# Tuning a nanobody against a HicB-like antitoxin

The target is a HicB-like antitoxin domain-containing protein from Candidatus Berkelbacteria.

Target sequence: MRNSYKKGNITVFVYPENSKFIGVCLELDIVEEGNNLEQVKNILSDAVKTHVEIVIKNKLSKNLLNRPAPKEYWDRFFSYLATIKQMKKNVMQQEVQPTLVSTIPFGSLTPC

Starting nanobody, numbered sequentially along its chain: DVQLVESGGGLVQPGGSLRLSCAASGRTFSTLNFGWFRQAPGKEREFVVAINVRGLTIDAVSLEGRFTISRDNAKNTVYLQINSLRPEDTAVYYCASRDAYRAGGYRFDSTYDYWGQGTLVTVSS

Co-folded model of the target and the binder:
């Protein structure tokens, strides 16, 4: 997948680890940590908006919109998707800490 | 190409308060995120608090909200307010900055490209 100034998608993935929450933007290599899901979601959302906004407004290299996070984060994301698919198939209640996955179109991130 | 100069360190009593300043120059202040780090004798440098270009603040989980970062874009200055000082807060405090689009996360010192010389805070015991 290749993001451009006008078109693209951002995947944010938040998961618990120990007593903290880790948030990752997979396409921009942005990794944040926080005390709870809501804090990490807010930090990550703001960081992604800021990054995309600055890159587009200043016409910086499009490679900055296609800067994948390290492989271990992608592996964890795909493992989580596989788990979700299995849980939907089996109609099971989740007993682990909440995990957030969101895809954000570039059009909703630019201020103008 | 960013220069950072910390000031305001010194000797304080437990329970006291102190405000550190970080003057920034060299690049447009409003495009930079800032962080405060500290290093106690014999310990690794640790994250204290950060502020981004939008004013969002992120603090270290373990510091119980005693550390508050703020920025004054008109004066190109970042502040660190330290309240309820404890002997374990004794450290050299560093101001650091990074581009708002820098890779990685605000908590990681490796994601900050510009560093001040540090200012020593000593909390007498």
């Amino acid at each position: 997948m290749r993001n451009s100034y006008k078109k693209g998608n951002i995947t944010v993935f938040v998961y618990p680890e120990n007593s903290k929450f880790i948030g990752v933007c997979l396409e921009l290599d942005i990794v944040e940590e926080g005390n709870n899901l809501e804090q990490v979601k807010n930090i990550l959302s703001d960081a992604v908006k800021t990054h995309v906004e600055i890159v587009i407004k200043n016409k910086l290299s499009k490679n900055l919109l296609n800067r994948p996070a390290p492989k271990e984060y992608w592996d964890r994301f795909f493992s989580y998707l596989a788990t979700i698919k299995q849980m939907k198939k089996n109609v099971m209640q989740q007993e682990v800490q909440p995990t957030l996955v969101s895809t954000i179109p570039f059009g909703s991130l630019t201020p103008c | 190409d960013v220069q950072l100069v910390e000031s305001g360190g010194g000797l304080v009593q437990p329970g006291g308060s102190l405000r550190l300043s970080c003057a920034a120059s060299g690049r447009t202040f409003s495009t930079l995120n800032f962080g405060w780090f500290r290093q106690a004798p014999g310990k690794e440098r640790e994250f204290v608090v950060a502020i981004n270009v939008r004013g969002l603040t992120i603090d270290a989980v373990s510091l119980e909200g005693r550390f508050t970062i703020s920025r004054d874009n008109a004066k190109n200055t970042v502040y660190l307010q330290i309240n309820s000082l404890r002997p374990e807060d004794t450290a050299v405090y560093y101001c650091a900055s990074r581009d708002a689009y820098r890779a990685g996360g605000y908590r990681f010192d490796s994601t900050y490209d510009y560093w001040g010389q540090g200012t020593l805070v000593t909390v007498s015991s």

All structures and binding effects here come from modeling, and none has been tested by experiment.

## 1. R54G

What happens when R54G removes a side chain from the binder's CDR2 loop? Predicted binding is weaker. Arg54 forms salt bridges with target Asp46 and Glu53, whereas the glycine variant has no reliable pose. A positive charge probably helps hold the loop against this helix.

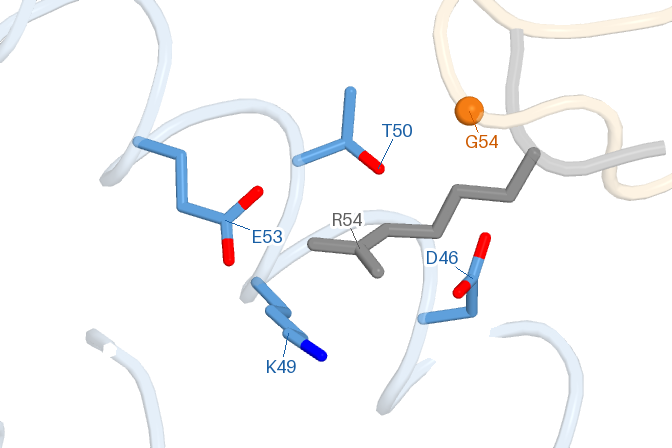
R54G beside target Asp46, Lys49, Thr50 and Glu53, with the old side chain gray, the new one orange and target residues blue. In every panel, a dashed line is a polar contact in that particular model; the description keeps to bonds found in a majority of the models.

## 2. G104S

How does G104S, in the binder's CDR3 loop, fare? It weakens predicted binding. Gly104 makes a backbone-to-backbone hydrogen bond with target Asp29. Serine might disturb that pairing, but the variant's placement is too uncertain to tell.

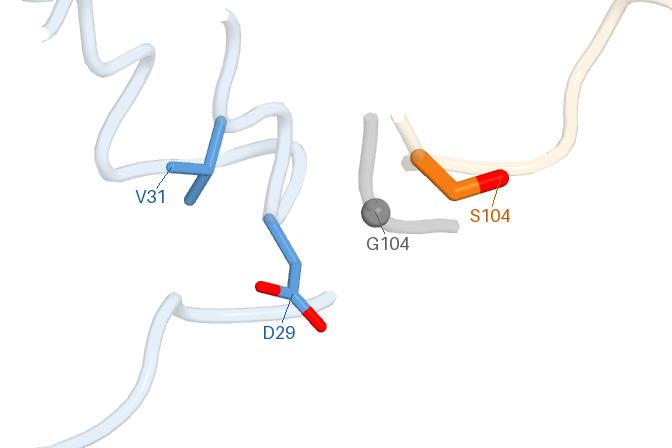
G104S near target Asp29 and Val31.

## 3. L56V

What does shortening a hydrophobic side chain with L56V do? Binding is predicted to weaken. The binder's Leu56 rests against target Ile43 and Asp46. Valine may not reach as well, though no dependable pose confirms this.

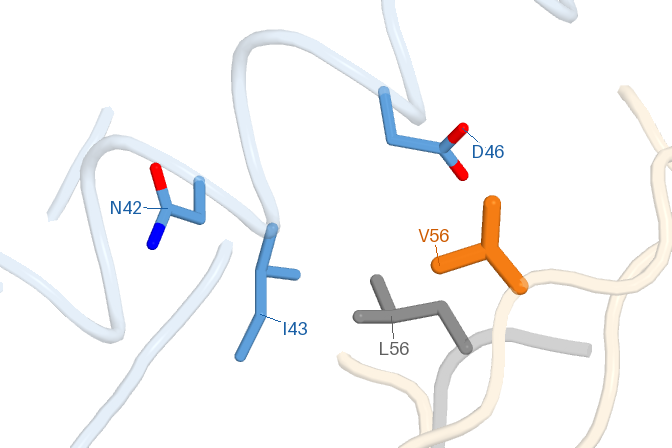
L56V near target Asn42, Ile43 and Asp46.

## 4. G104M

What if G104M gives CDR3 a long, flexible side chain? Predicted binding is weaker than for the starting design. The variant cannot be placed with confidence, so the fate of the backbone bond to target Asp29 is unknown.

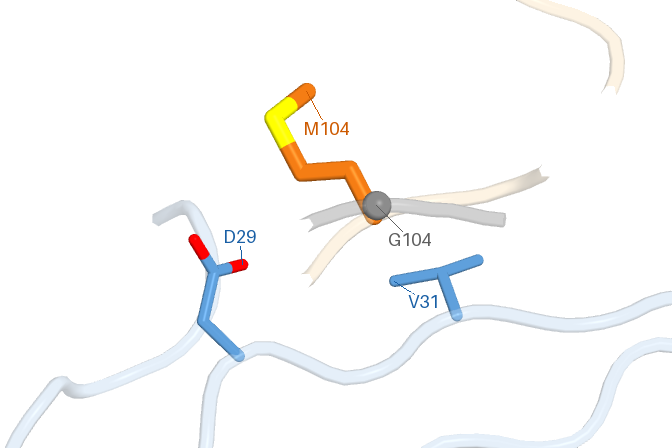
G104M beside target Asp29 and Val31.

## 5. R54G and A103P

How do R54G and A103P act together? The pair weakens predicted binding. Glycine cannot form the salt bridges to target Asp46 and Glu53, and rigid proline replaces an alanine lying against target Asp29 and Arg67. No clear pose emerges, and proline's own effect is unresolved.

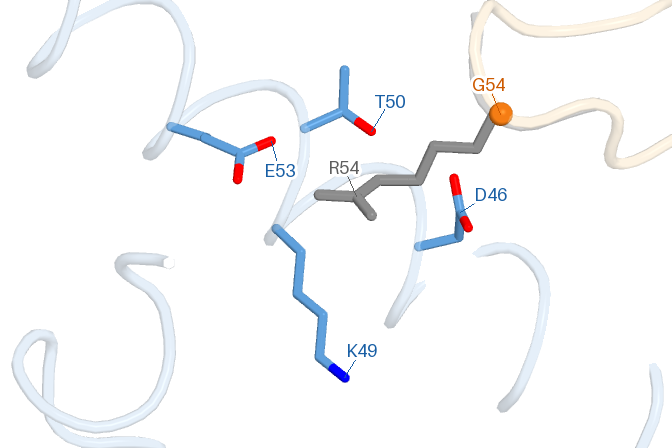
R54G laid onto the earlier design's pose, near target Asp46 and Glu53.

## 6. Y101H

What comes of exchanging rings with Y101H? The result is weaker predicted binding. The binder's Tyr101 nestles among target His51, Ile54, Leu60 and Leu64, with backbone hydrogen bonds to His51 and Arg67. Smaller, more polar histidine probably suits this largely hydrophobic patch less well, although its pose is uncertain.

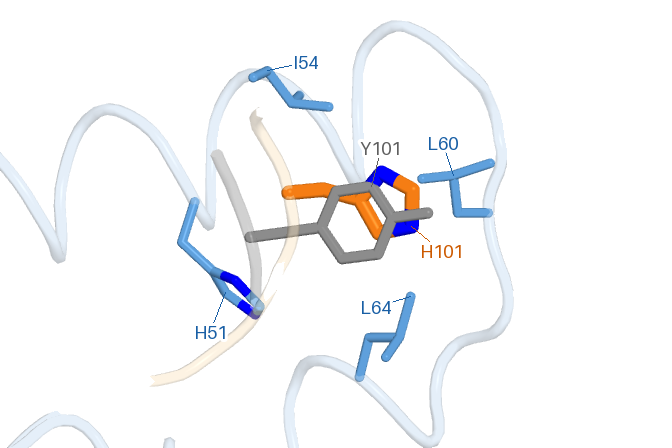
Y101H among target His51, Ile54, Leu60 and Leu64.

## 7. N52R

What does N52R do by adding positive charge to CDR2? Predicted binding is stronger. Asparagine's hydrogen bond to target Asp46 gives way to a salt bridge with target Glu32. The charge pair apparently outweighs the loss of backbone bonds from binder Gly104 and Gly105 to target Asp29 and Val31. This becomes the best design so far.

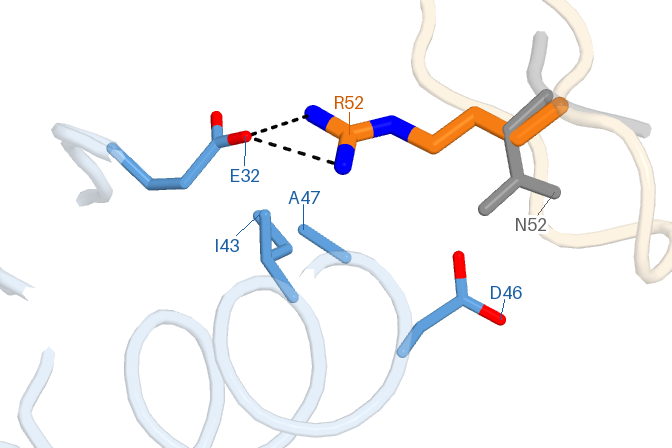
N52R near target Glu32, Ile43, Asp46 and Ala47.

## 8. R107L

With Arg52 carried forward, how does R107L affect the binder? Predicted binding is about the same. Arginine only grazes target Glu33, and leucine's closer contact brings no evident benefit. The change is not kept.

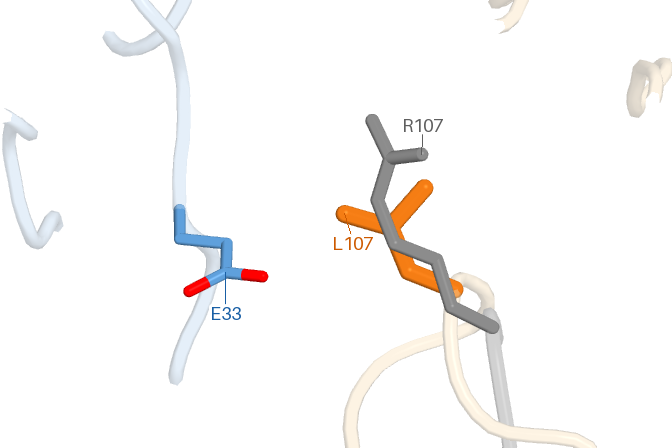
R107L beside target Glu33.

## 9. Y101R

What follows when Y101R trades a ring for a charged chain? Predicted binding weakens. Arginine still touches target Ile54 and Leu60 but loses tyrosine's contacts with His51 and Leu64 and the backbone bond to Arg67. Charge seems a poor match here, despite new contacts from binder Arg52 to target Ala47 and binder Gly104 to target Glu32.

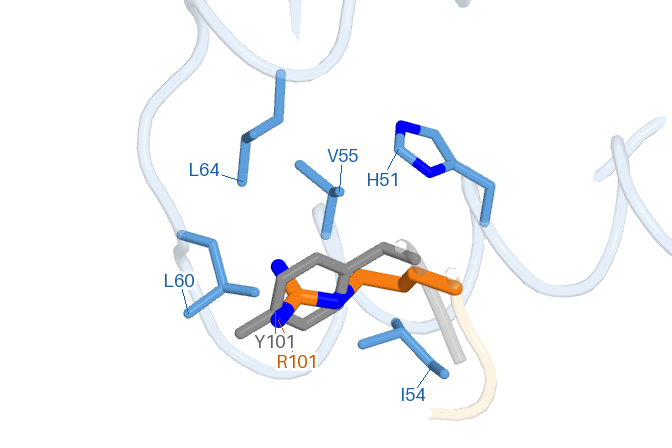
Y101R among target His51, Ile54, Val55, Leu60 and Leu64.

## 10. R52N and Y101S

Where does the reversal R52N lead when paired with Y101S? Predicted binding is far weaker. The binder gives up both its salt bridge to target Glu32 and the ring covering the hydrophobic patch, and no trustworthy pose remains. Both losses may contribute.

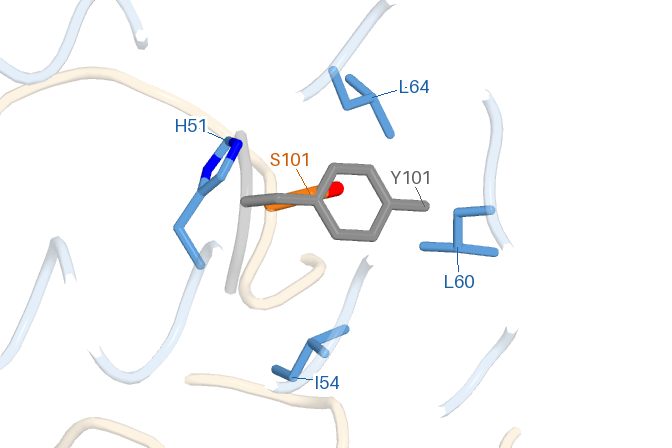
Y101S laid onto the earlier design's pose, near target His51, Ile54, Leu60 and Leu64.

## 11. V53T and A103G

What is the effect of V53T with A103G? Together they weaken predicted binding. The binder's Val53 sits against target Thr50, which polar threonine only brushes, while residue 103 skims target Asp29 and Arg67 either way. Looser packing or a floppier loop could be responsible, even though binder Arg52 gains contact with target Asp46 and Ala47.

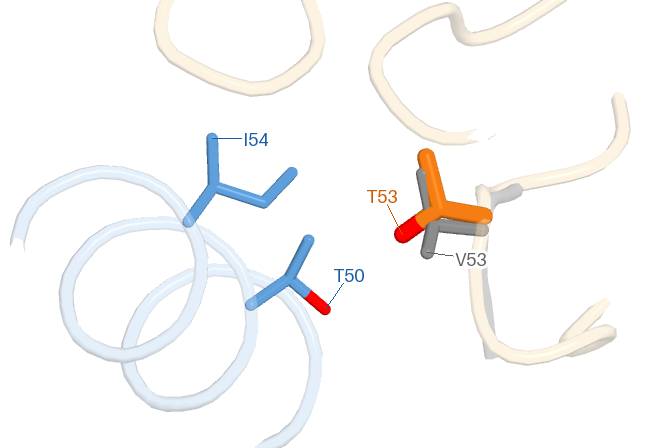
V53T near target Thr50 and Ile54.

## 12. L56K and Y101L

How does the binder respond to L56K plus Y101L? Its predicted binding is weaker. Lysine puts a charge where leucine meets target Ile43 and Asp46, and leucine replaces the ring at the hydrophobic patch. The pose is unsettled, and this trial cannot separate the two effects.

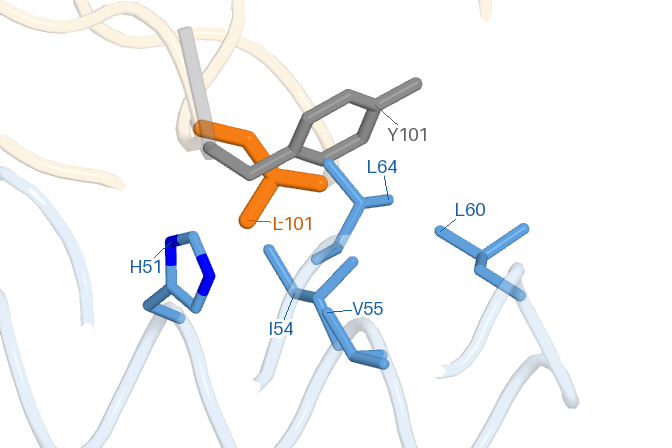
Y101L among target His51, Ile54, Val55, Leu60 and Leu64.

## 13. Y101E

What about a negative charge, through Y101E? Binding is predicted to be far weaker. Tyrosine's neighbors include target Ile54, Leu60 and Leu64, and burying a carboxylate among them would probably be costly. The variant has no reliable pose to confirm that explanation.

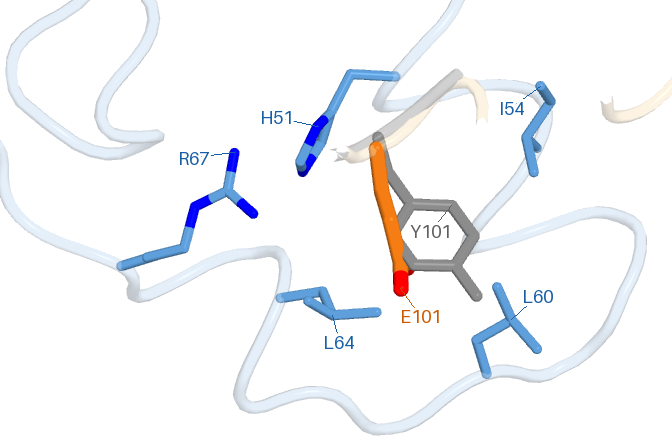
Y101E laid onto the earlier design's pose, near target His51, Ile54, Leu60, Leu64 and Arg67.

## 14. R52N and A103E

What happens when R52N accompanies A103E? Predicted binding comes out weaker. Binder Asn52 hydrogen-bonds to target Asp46 in place of the Glu32 salt bridge, and binder Tyr101 loses contact with target Ile54.

These losses seem to outweigh several gains. The binder's Glu103 lies against target Asp29 and Arg67, its Gly104 pairs with the backbone of target Asp29 and Val31, and its Phe108 meets that valine. Added contacts alone need not improve a design.

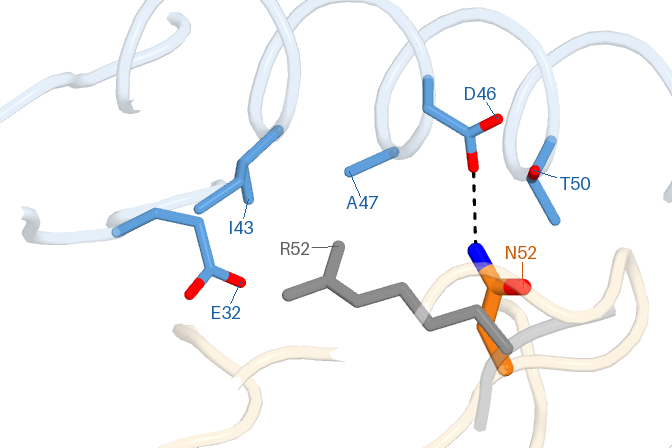
R52N near target Glu32, Ile43, Asp46, Ala47 and Thr50.

## 15. Y101L and G104M

What do Y101L and G104M do in combination? Predicted binding is far stronger, making this the best design so far. The binder's Leu101 fits against target His51, Ile54 and Val55 and keeps the backbone bond to Arg67. Its Met104 lies on target Asp29 and Val31 and bonds to Asp29 through the backbone. Nearby, binder Gly105 gains a backbone bond to target Asp29, and binder Ala103 settles against target Arg67.

Both changes appear earlier in designs with weaker predicted binding, so context seems to matter. They may seat CDR3 jointly, perhaps helped by binder Arg52, but neither can be credited alone.

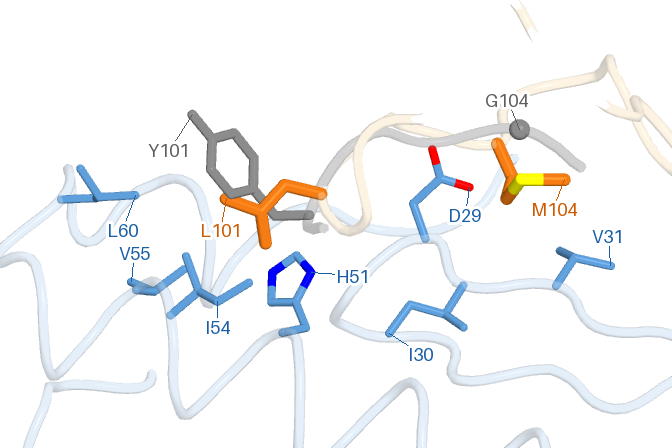
Y101L and G104M near target Asp29, Val31, His51, Ile54 and Val55.

## 16. T31R and L56T

Building on that design, how do T31R and L56T fare? They leave predicted binding far weaker. The binder's Thr31 rests on target Ile54, whereas arginine only skims Ile54 and Leu60. Binder Thr56 keeps leucine's contacts with target Ile43 and Asp46 and adds a hydrogen bond to the latter.

The pose shifts, however. The binder's Arg52 loses a salt bridge that it makes to target Asp46 in the best design so far, its Ala103 leaves target Arg67, and its Met104 loses backbone pairing with target Asp29. New contacts from binder Arg54 to target Asp46 and binder Tyr106 to target Glu32 and Glu33 apparently cannot compensate.

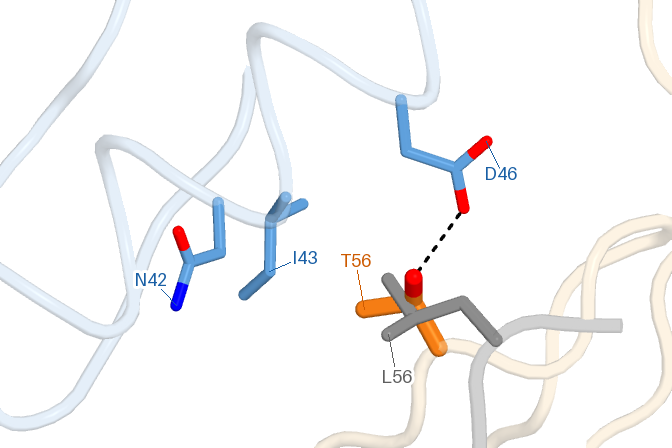
L56T near target Asn42, Ile43 and Asp46.

## 17. R54I

What if R54I makes this CDR2 position hydrophobic? Predicted binding becomes far weaker. The binder's Arg54 bridges target Asp46 and Glu53 and lies along Lys49 and Thr50, while the isoleucine variant finds no convincing pose. As with glycine, losing the salt bridges is the likely cause, even though arginine sits near that lysine's like charge.

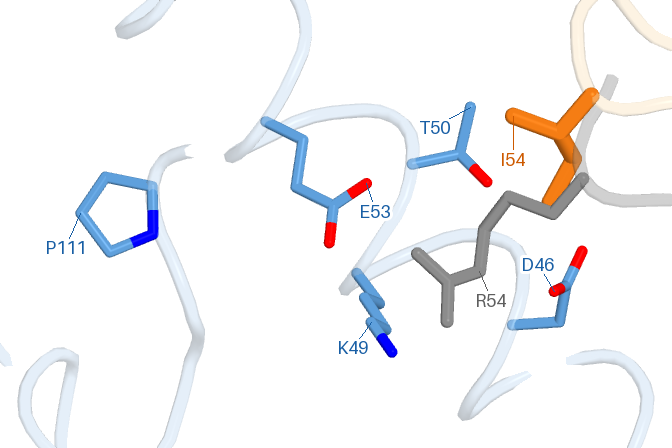
R54I near target Asp46, Lys49, Thr50 and Glu53.

## 18. N33Y

What does N33Y bring to the binder's CDR1 loop? Predicted binding is stronger, and the change is kept. Asparagine has no consistent target contact, and tyrosine only brushes target Ala47 and Thr50. Such light contact does not clearly explain the gain.

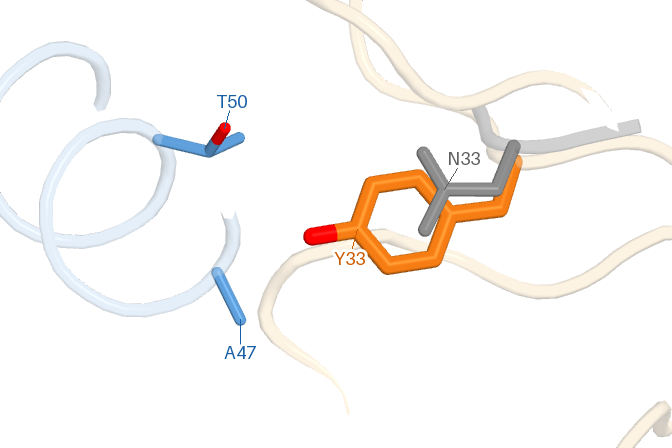
N33Y beside target Ala47 and Thr50.

## What the predictions favor

The best design overall carries N33Y, N52R, Y101L and G104M. Its predicted binding is far stronger than the starting design's, and its interface is modeled with confidence.

Final sequence: DVQLVESGGGLVQPGGSLRLSCAASGRTFSTLYFGWFRQAPGKEREFVVAIRVRGLTIDAVSLEGRFTISRDNAKNTVYLQINSLRPEDTAVYYCASRDALRAMGYRFDSTYDYWGQGTLVTVSS

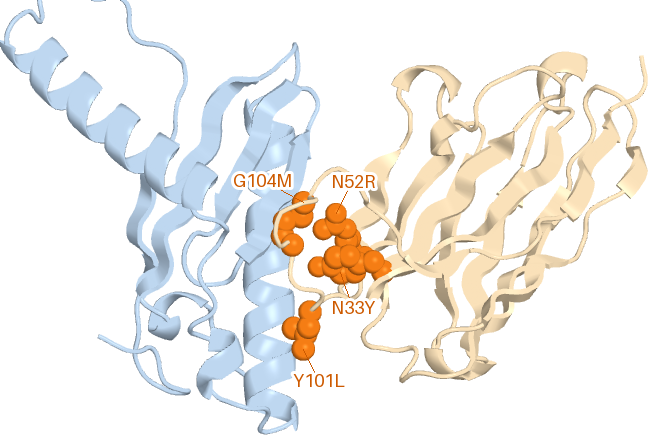
The final complex, with the target pale blue, the binder pale orange and side chains that differ from the start as orange spheres.

In the binder's CDR2, the predictions favor arginines facing acidic residues: Arg52 for target Glu32, and Arg54 for target Asp46 and Glu53. Nonpolar side chains surround them, with binder Val53 on target Thr50 and binder Leu56 and Ile58 on target Ile43. In CDR1, Thr31 rests on target Ile54, and tyrosine is preferred to asparagine at position 33.

In CDR3, they favor Leu101 and Met104 together, the leucine against target His51, Ile54 and Val55, and the methionine along target Asp29 and Val31. Backbone hydrogen bonds to target Arg67 and Asp29 accompany this packing.

The predictions argue against removing the binder's Arg54, shortening its Leu56, or placing charged or small polar side chains at its position 101. Polar replacements at binder positions 53 and 56 also look unfavorable, though they are tried only alongside other changes.